We started from a 77-residue minibinder that laid its fourth helix across a largely hydrophobic patch on the PpiC domain of the chaperone SurA from Albidiferax ferrireducens. Every structure and outcome here was predicted by computation, and none was measured.

The target sequence was: VTQSRARHILLRVSPQLTESAARDKLNEFKKRVAAGQADFAALARDHSQDGSAAQGGDLGWANPGMFVPEFEAVMNSLTPGQISEPLVSRFGVHLIQLME

The starting design was: SEAREIMEEIGKGPRARRRALRRLKRMAKRMPPRRRRLVERAIERIEREGSDFLLYRLMGIISNGESDEALERLLRQ

Modelled complex:
């Protein structure tokens, strides 16, 4: 299988939200999801600044080369169900969950 | 390629996204009718959602020369 299915939450870096603060916020989201205290899709709908927010952050299936390299590298390091550490890309800071 | 040039500009703000979409619309006019319709539907979604991430994925499909079926899968997500 050459395709991956993932979802993510993106926070853009701005004067109102620094890279450090975005990482902290995404780490808090990760902890809440891991503890069963929040739903990843709901957090994406409420907080993500990517257009996929309306779909719970779901990016669907994609072949290699469909994501920016830094995102793809992290996604490829995950096992199904695993949520990444926050990662920086040209788009901002992401929290990624590999679905399959 | 023109697709790769567009990909370099994605993520630099709403003006850059609008410029990229204008270039993509021009590219779409040169595509076979079925592919053009799929790409145009993807453009509408990108505009509605404001999604640079989705735009990058669309341009990746085009740059790689992937099939109309890949475009259909993207649209179903």
């Amino acid at each position: 299988v050459t395709q991956s299915r993932a979802r993510h939450i993106l926070l853009r870096v701005s004067p109102q939200l620094t890279e450090s603060a975005a990482r902290d916020k995404l780490n808090e989201f990760k902890k809440r999801v891991a503890a069963g205290q929040a739903d990843f899709a709901a957090l994406a709908r409420d907080h993500s600044q990517d257009g996929s927010a309306a779909q719970g952050g779901d990016l669907g299936w994609a072949n290699p080369g469909m994501f920016v390299p830094e995102f793809e590298a992290v996604m490829n390091s995950l096992t199904p169900g695993q949520i990444s550490e926050p990662l920086v890309s040209r788009f901002g800071v992401h929290l990624i969950q590999l679905m399959e | 390629s023109e697709a790769r040039e567009i990909m370099e500009e994605i993520g630099k703000g709403p003006r850059a996204r609008r410029r990229a979409l204008r270039r993509l619309k021009r590219m779409a006019k040169r595509m076979p009718p079925r592919r053009r319709r799929l790409v145009e539907r993807a453009i509408e979604r990108i505009e509605r959602e404001g999604s640079d991430f989705l735009l990058y994925r669309l341009m990746g499909i085009i740059s790689n020369g992937e099939s109309d079926e890949a475009l259909e899968r993207l649209l179903r997500q």

From that helix, binder Phe53 reached into a pocket lined by target His8, Leu59, Phe67, Phe71, Phe91 and His94. Binder Tyr56 and Arg57 lay against target Met66 and Phe67, while the binder's loops added hydrogen bonds around the rim.

The first variant was S51H, at a binder loop serine that hydrogen-bonded to target Asp50. In the prediction, it roughly matched the starting design, which we kept. The histidine lay against target Asp50 and Gly51 and bonded to target Arg12 and the Gln49 backbone, apparently trading one polar arrangement for another of similar worth.

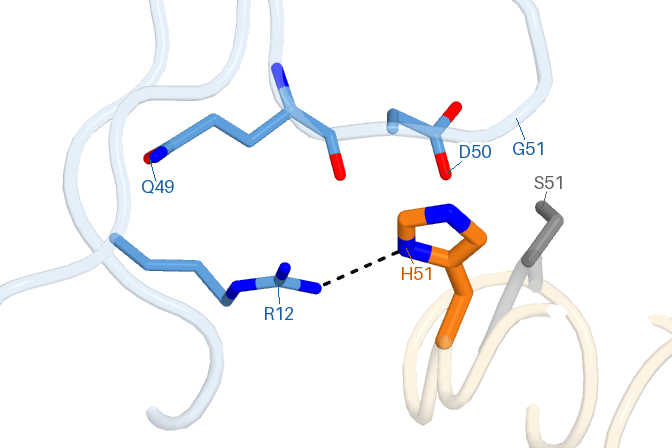
S51H is shown with the old side chain in gray, the new one in orange, and target Arg12, Gln49, Asp50 and Gly51 in blue. These views use one predicted model apiece and draw its polar contacts as dashes; the text counts only contacts that most of the models share.

F53Y added a hydroxyl to the binder ring that sat in the target's pocket. The predicted consequence for complex formation was a loss. The binder could no longer be placed reliably, perhaps because a buried hydroxyl needs room and a hydrogen-bonding partner that this pocket did not readily offer.

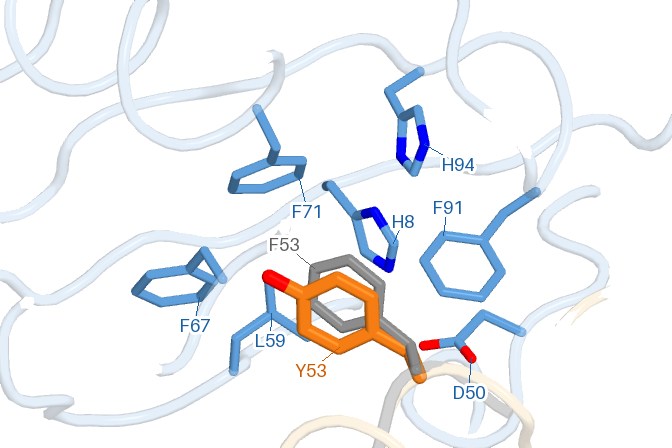
F53Y is shown among target His8, Leu59, Phe67, Phe71, Phe91 and His94.

R73Q replaced an arginine in the binder's fifth helix that only grazed target Gln3. Its likely effect was to make modelled binding neither stronger nor weaker. The glutamine found no lasting partner, and small gains elsewhere, including a bond from binder Arg45 to the backbone of target Gly51, brought no evident advantage.

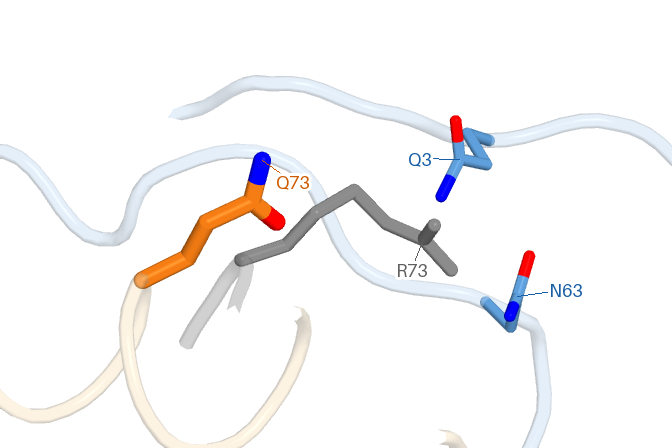
R73Q is shown with target Gln3 and Asn63.

R45Q made the same replacement in the third helix, where the arginine brushed target Gln55. There was reason to expect about the same binding as before. This glutamine also made no consistent contact, suggesting that neither peripheral arginine contributed much.

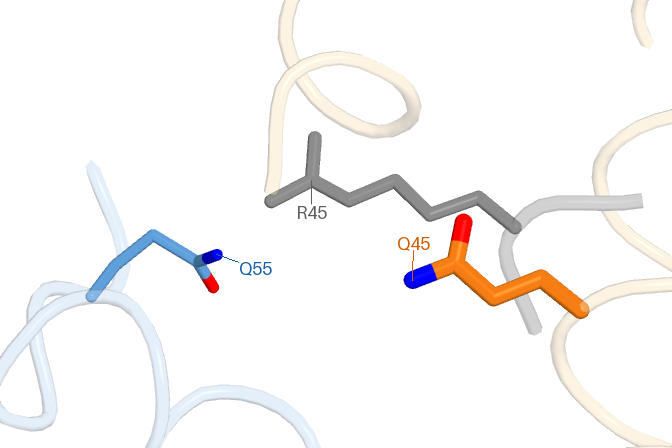
R45Q is shown with target Gln55.

R57K changed a binder arginine that bonded to the backbones of target Leu59 and Trp61 and rested against target Leu59, Met66 and Phe67. Predicted binding was, tentatively, unchanged, so we stayed with the starting design. Lysine kept both backbone bonds but packed only against target Met66. A long, positive hydrogen-bond donor seemed sufficient here.

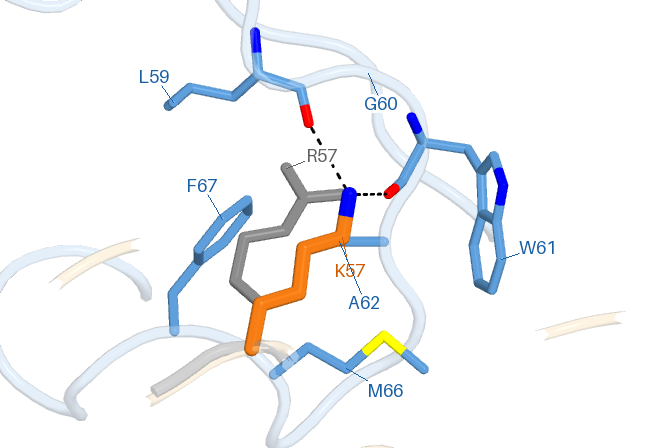
R57K is shown with target Leu59, Trp61, Met66 and Phe67.

E49I/D52R/F53S altered the binder's pocket phenylalanine along with Glu49, which touched target Gly51, and Asp52, which touched target Phe91. This set was predicted to underperform the best design so far by a wide margin. No dependable pose emerged. Serine would have left the pocket largely empty, a plausible cause, although the two charge changes could also have contributed.

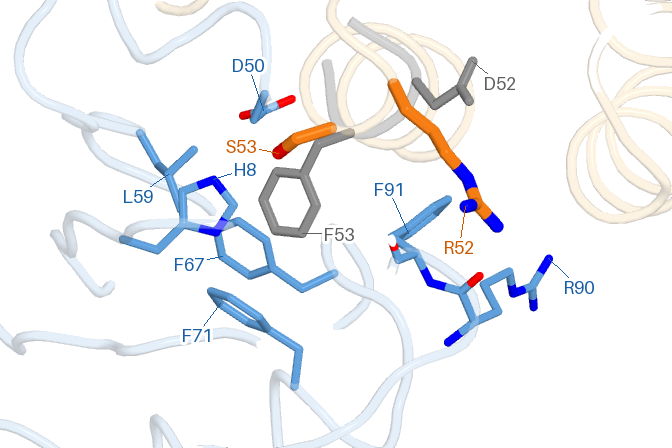
F53S and D52R are shown with the variant laid onto the earlier design's pose, near target His8, Leu59, Phe67, Phe71, Arg90 and Phe91.

F53L/Y56F/R57I changed the same pocket residue, the binder tyrosine lying on target Met66, Phe67, Val68 and Phe91, and the arginine bonded to the target backbone. For complex formation, the computed result was a loss, and the binder's placement was uncertain. All three new side chains were hydrophobic, so greasiness alone appeared insufficient. Shape or hydrogen bonding probably mattered too, though we could not separate the replacements.

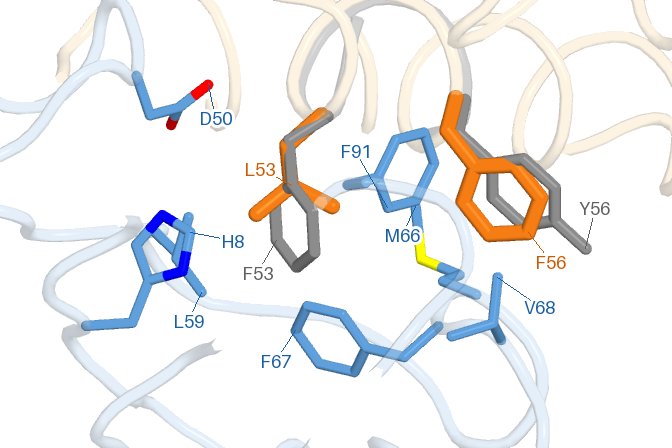
F53L and Y56F are shown with target His8, Leu59, Met66, Phe67, Val68 and Phe91.

S51D/Y56W/Q77N replaced that tyrosine, the serine bonded to target Asp50, and the binder's terminal glutamine, which touched target Gly60 and bonded to the backbone of target Trp61. The likely effect was stronger predicted binding, and this became the best design so far.

Binder Trp56 spread over target Phe67, Val68, Pro69, Arg90 and Phe91 and bonded to the Phe67 backbone. Binder Asn77 reached target Leu59 and the Asp58 backbone, while binder Asp51 bonded to the backbone of target Gly51 but sat near the like charge of target Asp50. Backbone bonds from binder Met7 and Ile10 to target Arg90 disappeared. Tryptophan's broad ring and NH donor may have outweighed those costs, but its share was not isolated.

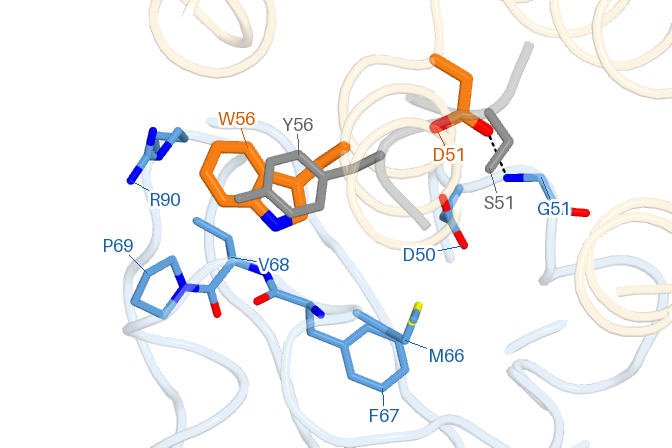
Y56W and S51D are shown with target Asp50, Gly51, Phe67, Val68, Pro69 and Arg90.

On that background, G60A added a methyl group to the fourth helix, where glycine had scarcely reached target Gly65 and Met66. There was reason to expect stronger binding, and the replacement was carried forward. Binder Ala60 now rested on target Met66, although binder Arg57 lost its packing against target Leu59 and binder Asn64 lost a bond to the backbone of target Pro64. The methyl probably filled a small gap, and alanine may also have steadied the helix.

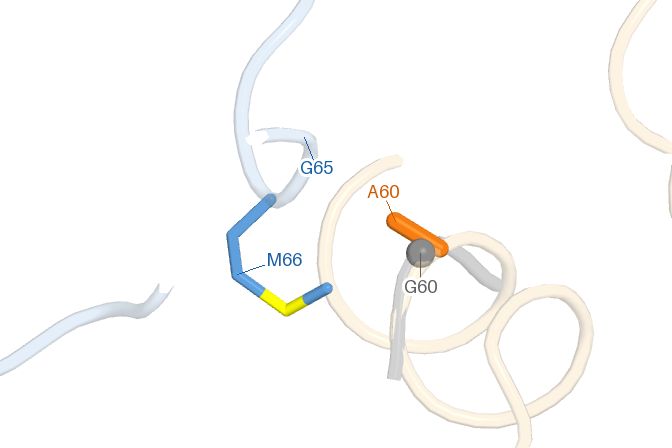
G60A is shown with target Gly65 and Met66.

E49V/D51A/N64L/E66N changed two edges of the interface. At one, binder Glu49 skimmed target Arg12 and Gly51, and binder Asp51 bonded to that glycine's backbone. At the other, binder Asn64 and Glu66 lay against target Met66, with Glu66 also bonded to target Asn63. Predicted binding afterward was, tentatively, much reduced.

Binder Val49 and Ala51 made only glancing contacts, Leu64 shifted to target Gly65, and Asn66 retained just the bond to target Asn63. Uncovering part of target Met66 and losing the hydrogen bond from binder position 51 were both plausible causes.

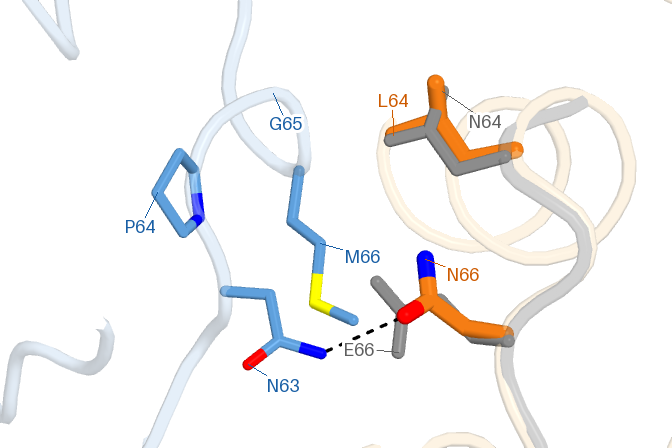
E66N and N64L are shown with target Asn63, Pro64, Gly65 and Met66.

G50E replaced a binder loop glycine that lay just within reach of target Arg12. It was predicted to outperform the best design so far and took its place. The new contact was a hydrogen bond from the binder's backbone to target Arg12. No salt bridge was seen, so glutamate may have helped by settling the loop, or through looser attraction to the arginine.

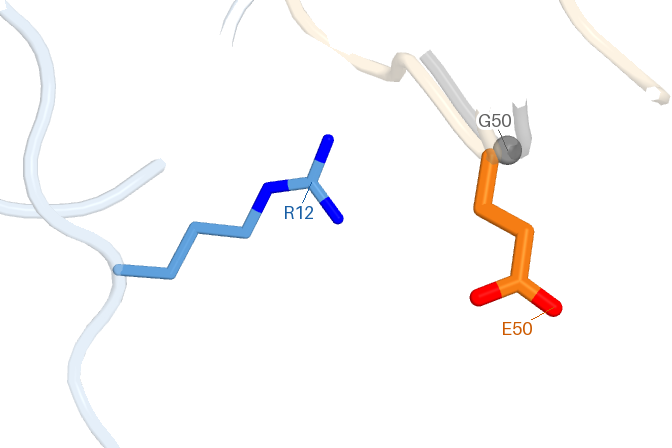
G50E is shown with target Arg12.

I10V/D52S/N77I changed binder Ile10 and Asp52, both against target Phe91, and binder Asn77, which lay on target Asp58 and Leu59. The modelled consequence for complex formation was a loss. The valine and serine still touched target Phe91, the new isoleucine moved to target Ser52, and binder Arg57 regained its packing on target Leu59. The displaced terminus or the smaller side chains might have been responsible, but the contacts did not settle it.

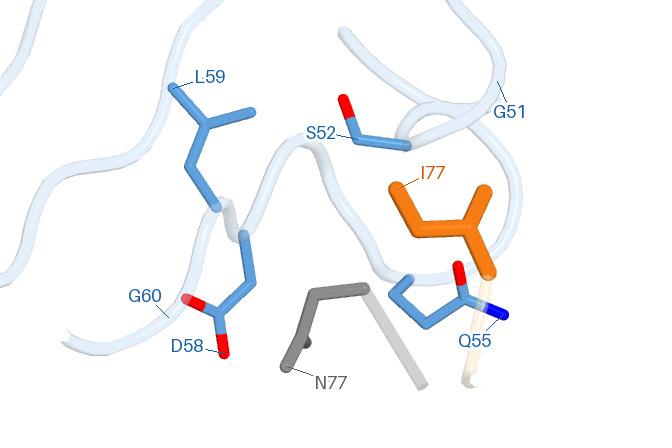
N77I is shown with target Ser52, Gln55, Asp58 and Leu59.

In R17A/M27L/D51N/S63A, only one of the old binder residues had a consistent contact: Asp51, bonded to the backbone of target Gly51 and close to target Asp50. The likely effect was stronger computed binding, and all four replacements were kept. Binder Asn51 bonded to target Asp50, and binder Trp56 recovered its bond to the backbone of target Phe67, which had lapsed along the way. Turning charge repulsion into a hydrogen bond offered a natural explanation, though the other replacements could have helped by stabilizing the binder's helices.

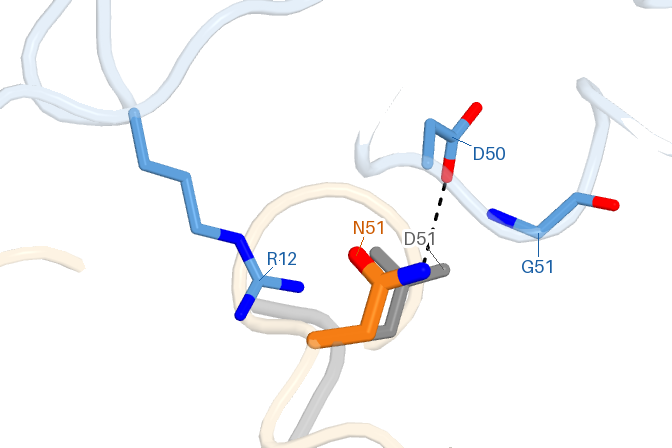
D51N is shown with target Arg12, Asp50 and Gly51.

I10Y/N51Q/R76A lengthened that asparagine, enlarged the binder isoleucine beside target Phe91, and removed an arginine that grazed target Gln55. There was reason to expect much weaker binding. With no trustworthy pose, we had no new contacts to read. Tyrosine might have crowded target Phe91, or glutamine might have overshot target Asp50.

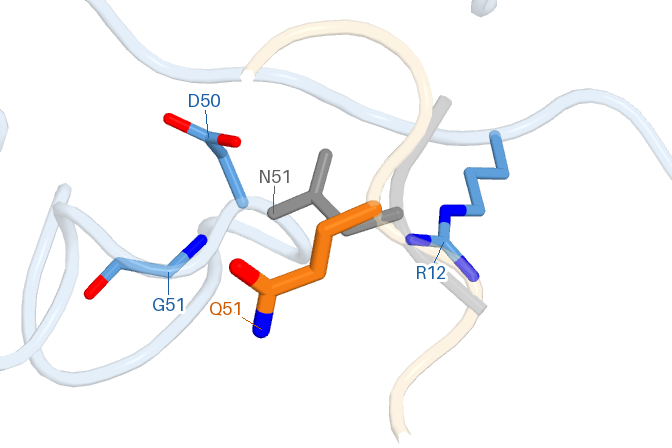
N51Q is shown with target Arg12, Asp50 and Gly51.

L55F/W56Y/N64Q/N77Q returned two binder residues to their starting identities: the tryptophan spanning target Phe67, Val68, Pro69, Arg90 and Phe91, and the asparagine at target Asp58 and Leu59. It also changed binder Leu55, which had no regular partner, and Asn64, which skimmed target Pro64 through Met66. Binding after these replacements was tentatively predicted to be greatly reduced.

The tyrosine lacked tryptophan's backbone bond and its reach to target Pro69 and Arg90. Binder Gln64 and Gln77 bonded to the backbones of target Pro64 and Leu59, respectively, while binder Phe55 made no lasting contact. This supported the value of binder Trp56, Asn77 or both, without separating them from the other changes.

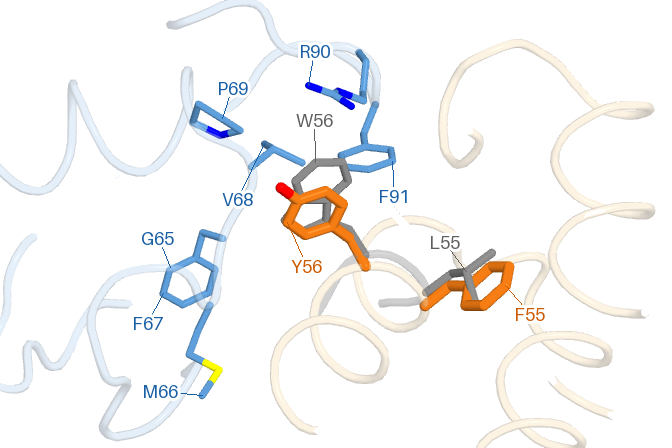
W56Y and L55F are shown with target Phe67, Val68, Pro69, Arg90 and Phe91.

F53M/W56T/R73F replaced the binder's pocket phenylalanine, the tryptophan beside it, and an arginine that lightly touched target Gln3 and Trp61. In the prediction, it fell far short of the best design so far and had no reliable placement. Removing both central rings was the probable cause, since neither flexible methionine nor small threonine offers a broad, flat surface.

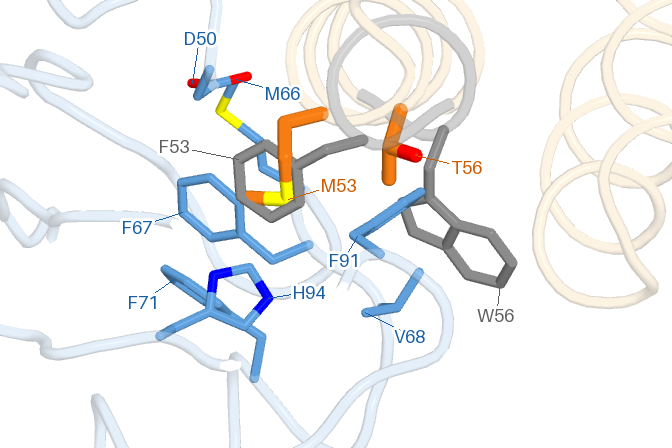
F53M and W56T are shown with target Phe67, Val68, Phe71, Phe91 and His94.

W56K changed only the binder tryptophan, with its wide footprint and its bond to the backbone of target Phe67. The predicted consequence for complex formation was a large loss, and no convincing pose remained. A narrow, charged lysine presumably could not cover this mostly nonpolar surface as the ring had.

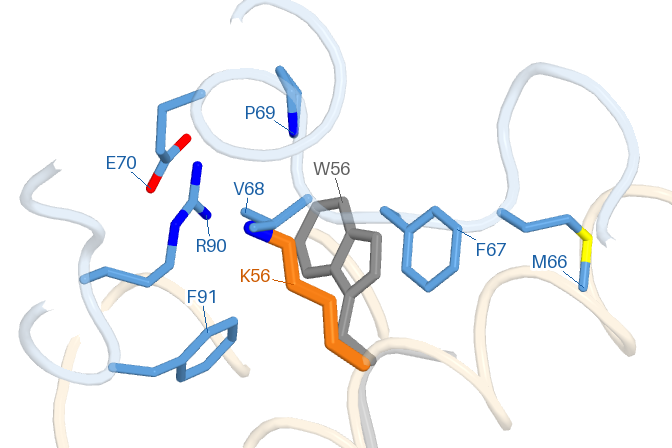
W56K is shown with the variant laid onto the earlier design's pose, near target Phe67, Val68, Pro69, Glu70, Arg90 and Phe91.

The best design overall therefore carried R17A/M27L/G50E/S51N/Y56W/G60A/S63A/Q77N. It was predicted to be far better than the start, and its interface was modelled with confidence.

Its sequence was: SEAREIMEEIGKGPRAARRALRRLKRLAKRMPPRRRRLVERAIERIEREENDFLLWRLMAIIANGESDEALERLLRN

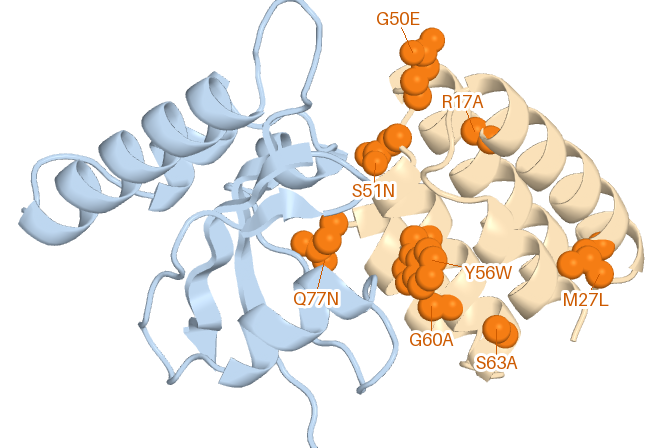
The whole final complex is shown with the target in pale blue, the binder in pale orange, and the side chains that differ from the start as orange spheres.

So what did this target want from a binder? The predictions favored two aromatic residues on one helix face: phenylalanine at binder position 53 in the pocket, and tryptophan at 56, covering the neighboring surface and bonding to the backbone of target Phe67. At binder position 57, either arginine or lysine served as a donor to the target backbone. Alanine was preferred to glycine at binder position 60, where it joined Ile61 and Glu66 around target Met66.

At the rim, the predictions favored polar binder residues: Glu50, with its backbone bonded to target Arg12, a neutral Asn51 facing target Asp50, and Asn77 at the backbone of target Asp58. The evidence for both asparagines came only from combined replacements, as did the case for keeping binder Ile10 and Asp52 against target Phe91. The predictions argued against tyrosine at binder position 53, lysine at 56, and combinations that removed the central rings or exchanged polar rim contacts for hydrophobic side chains.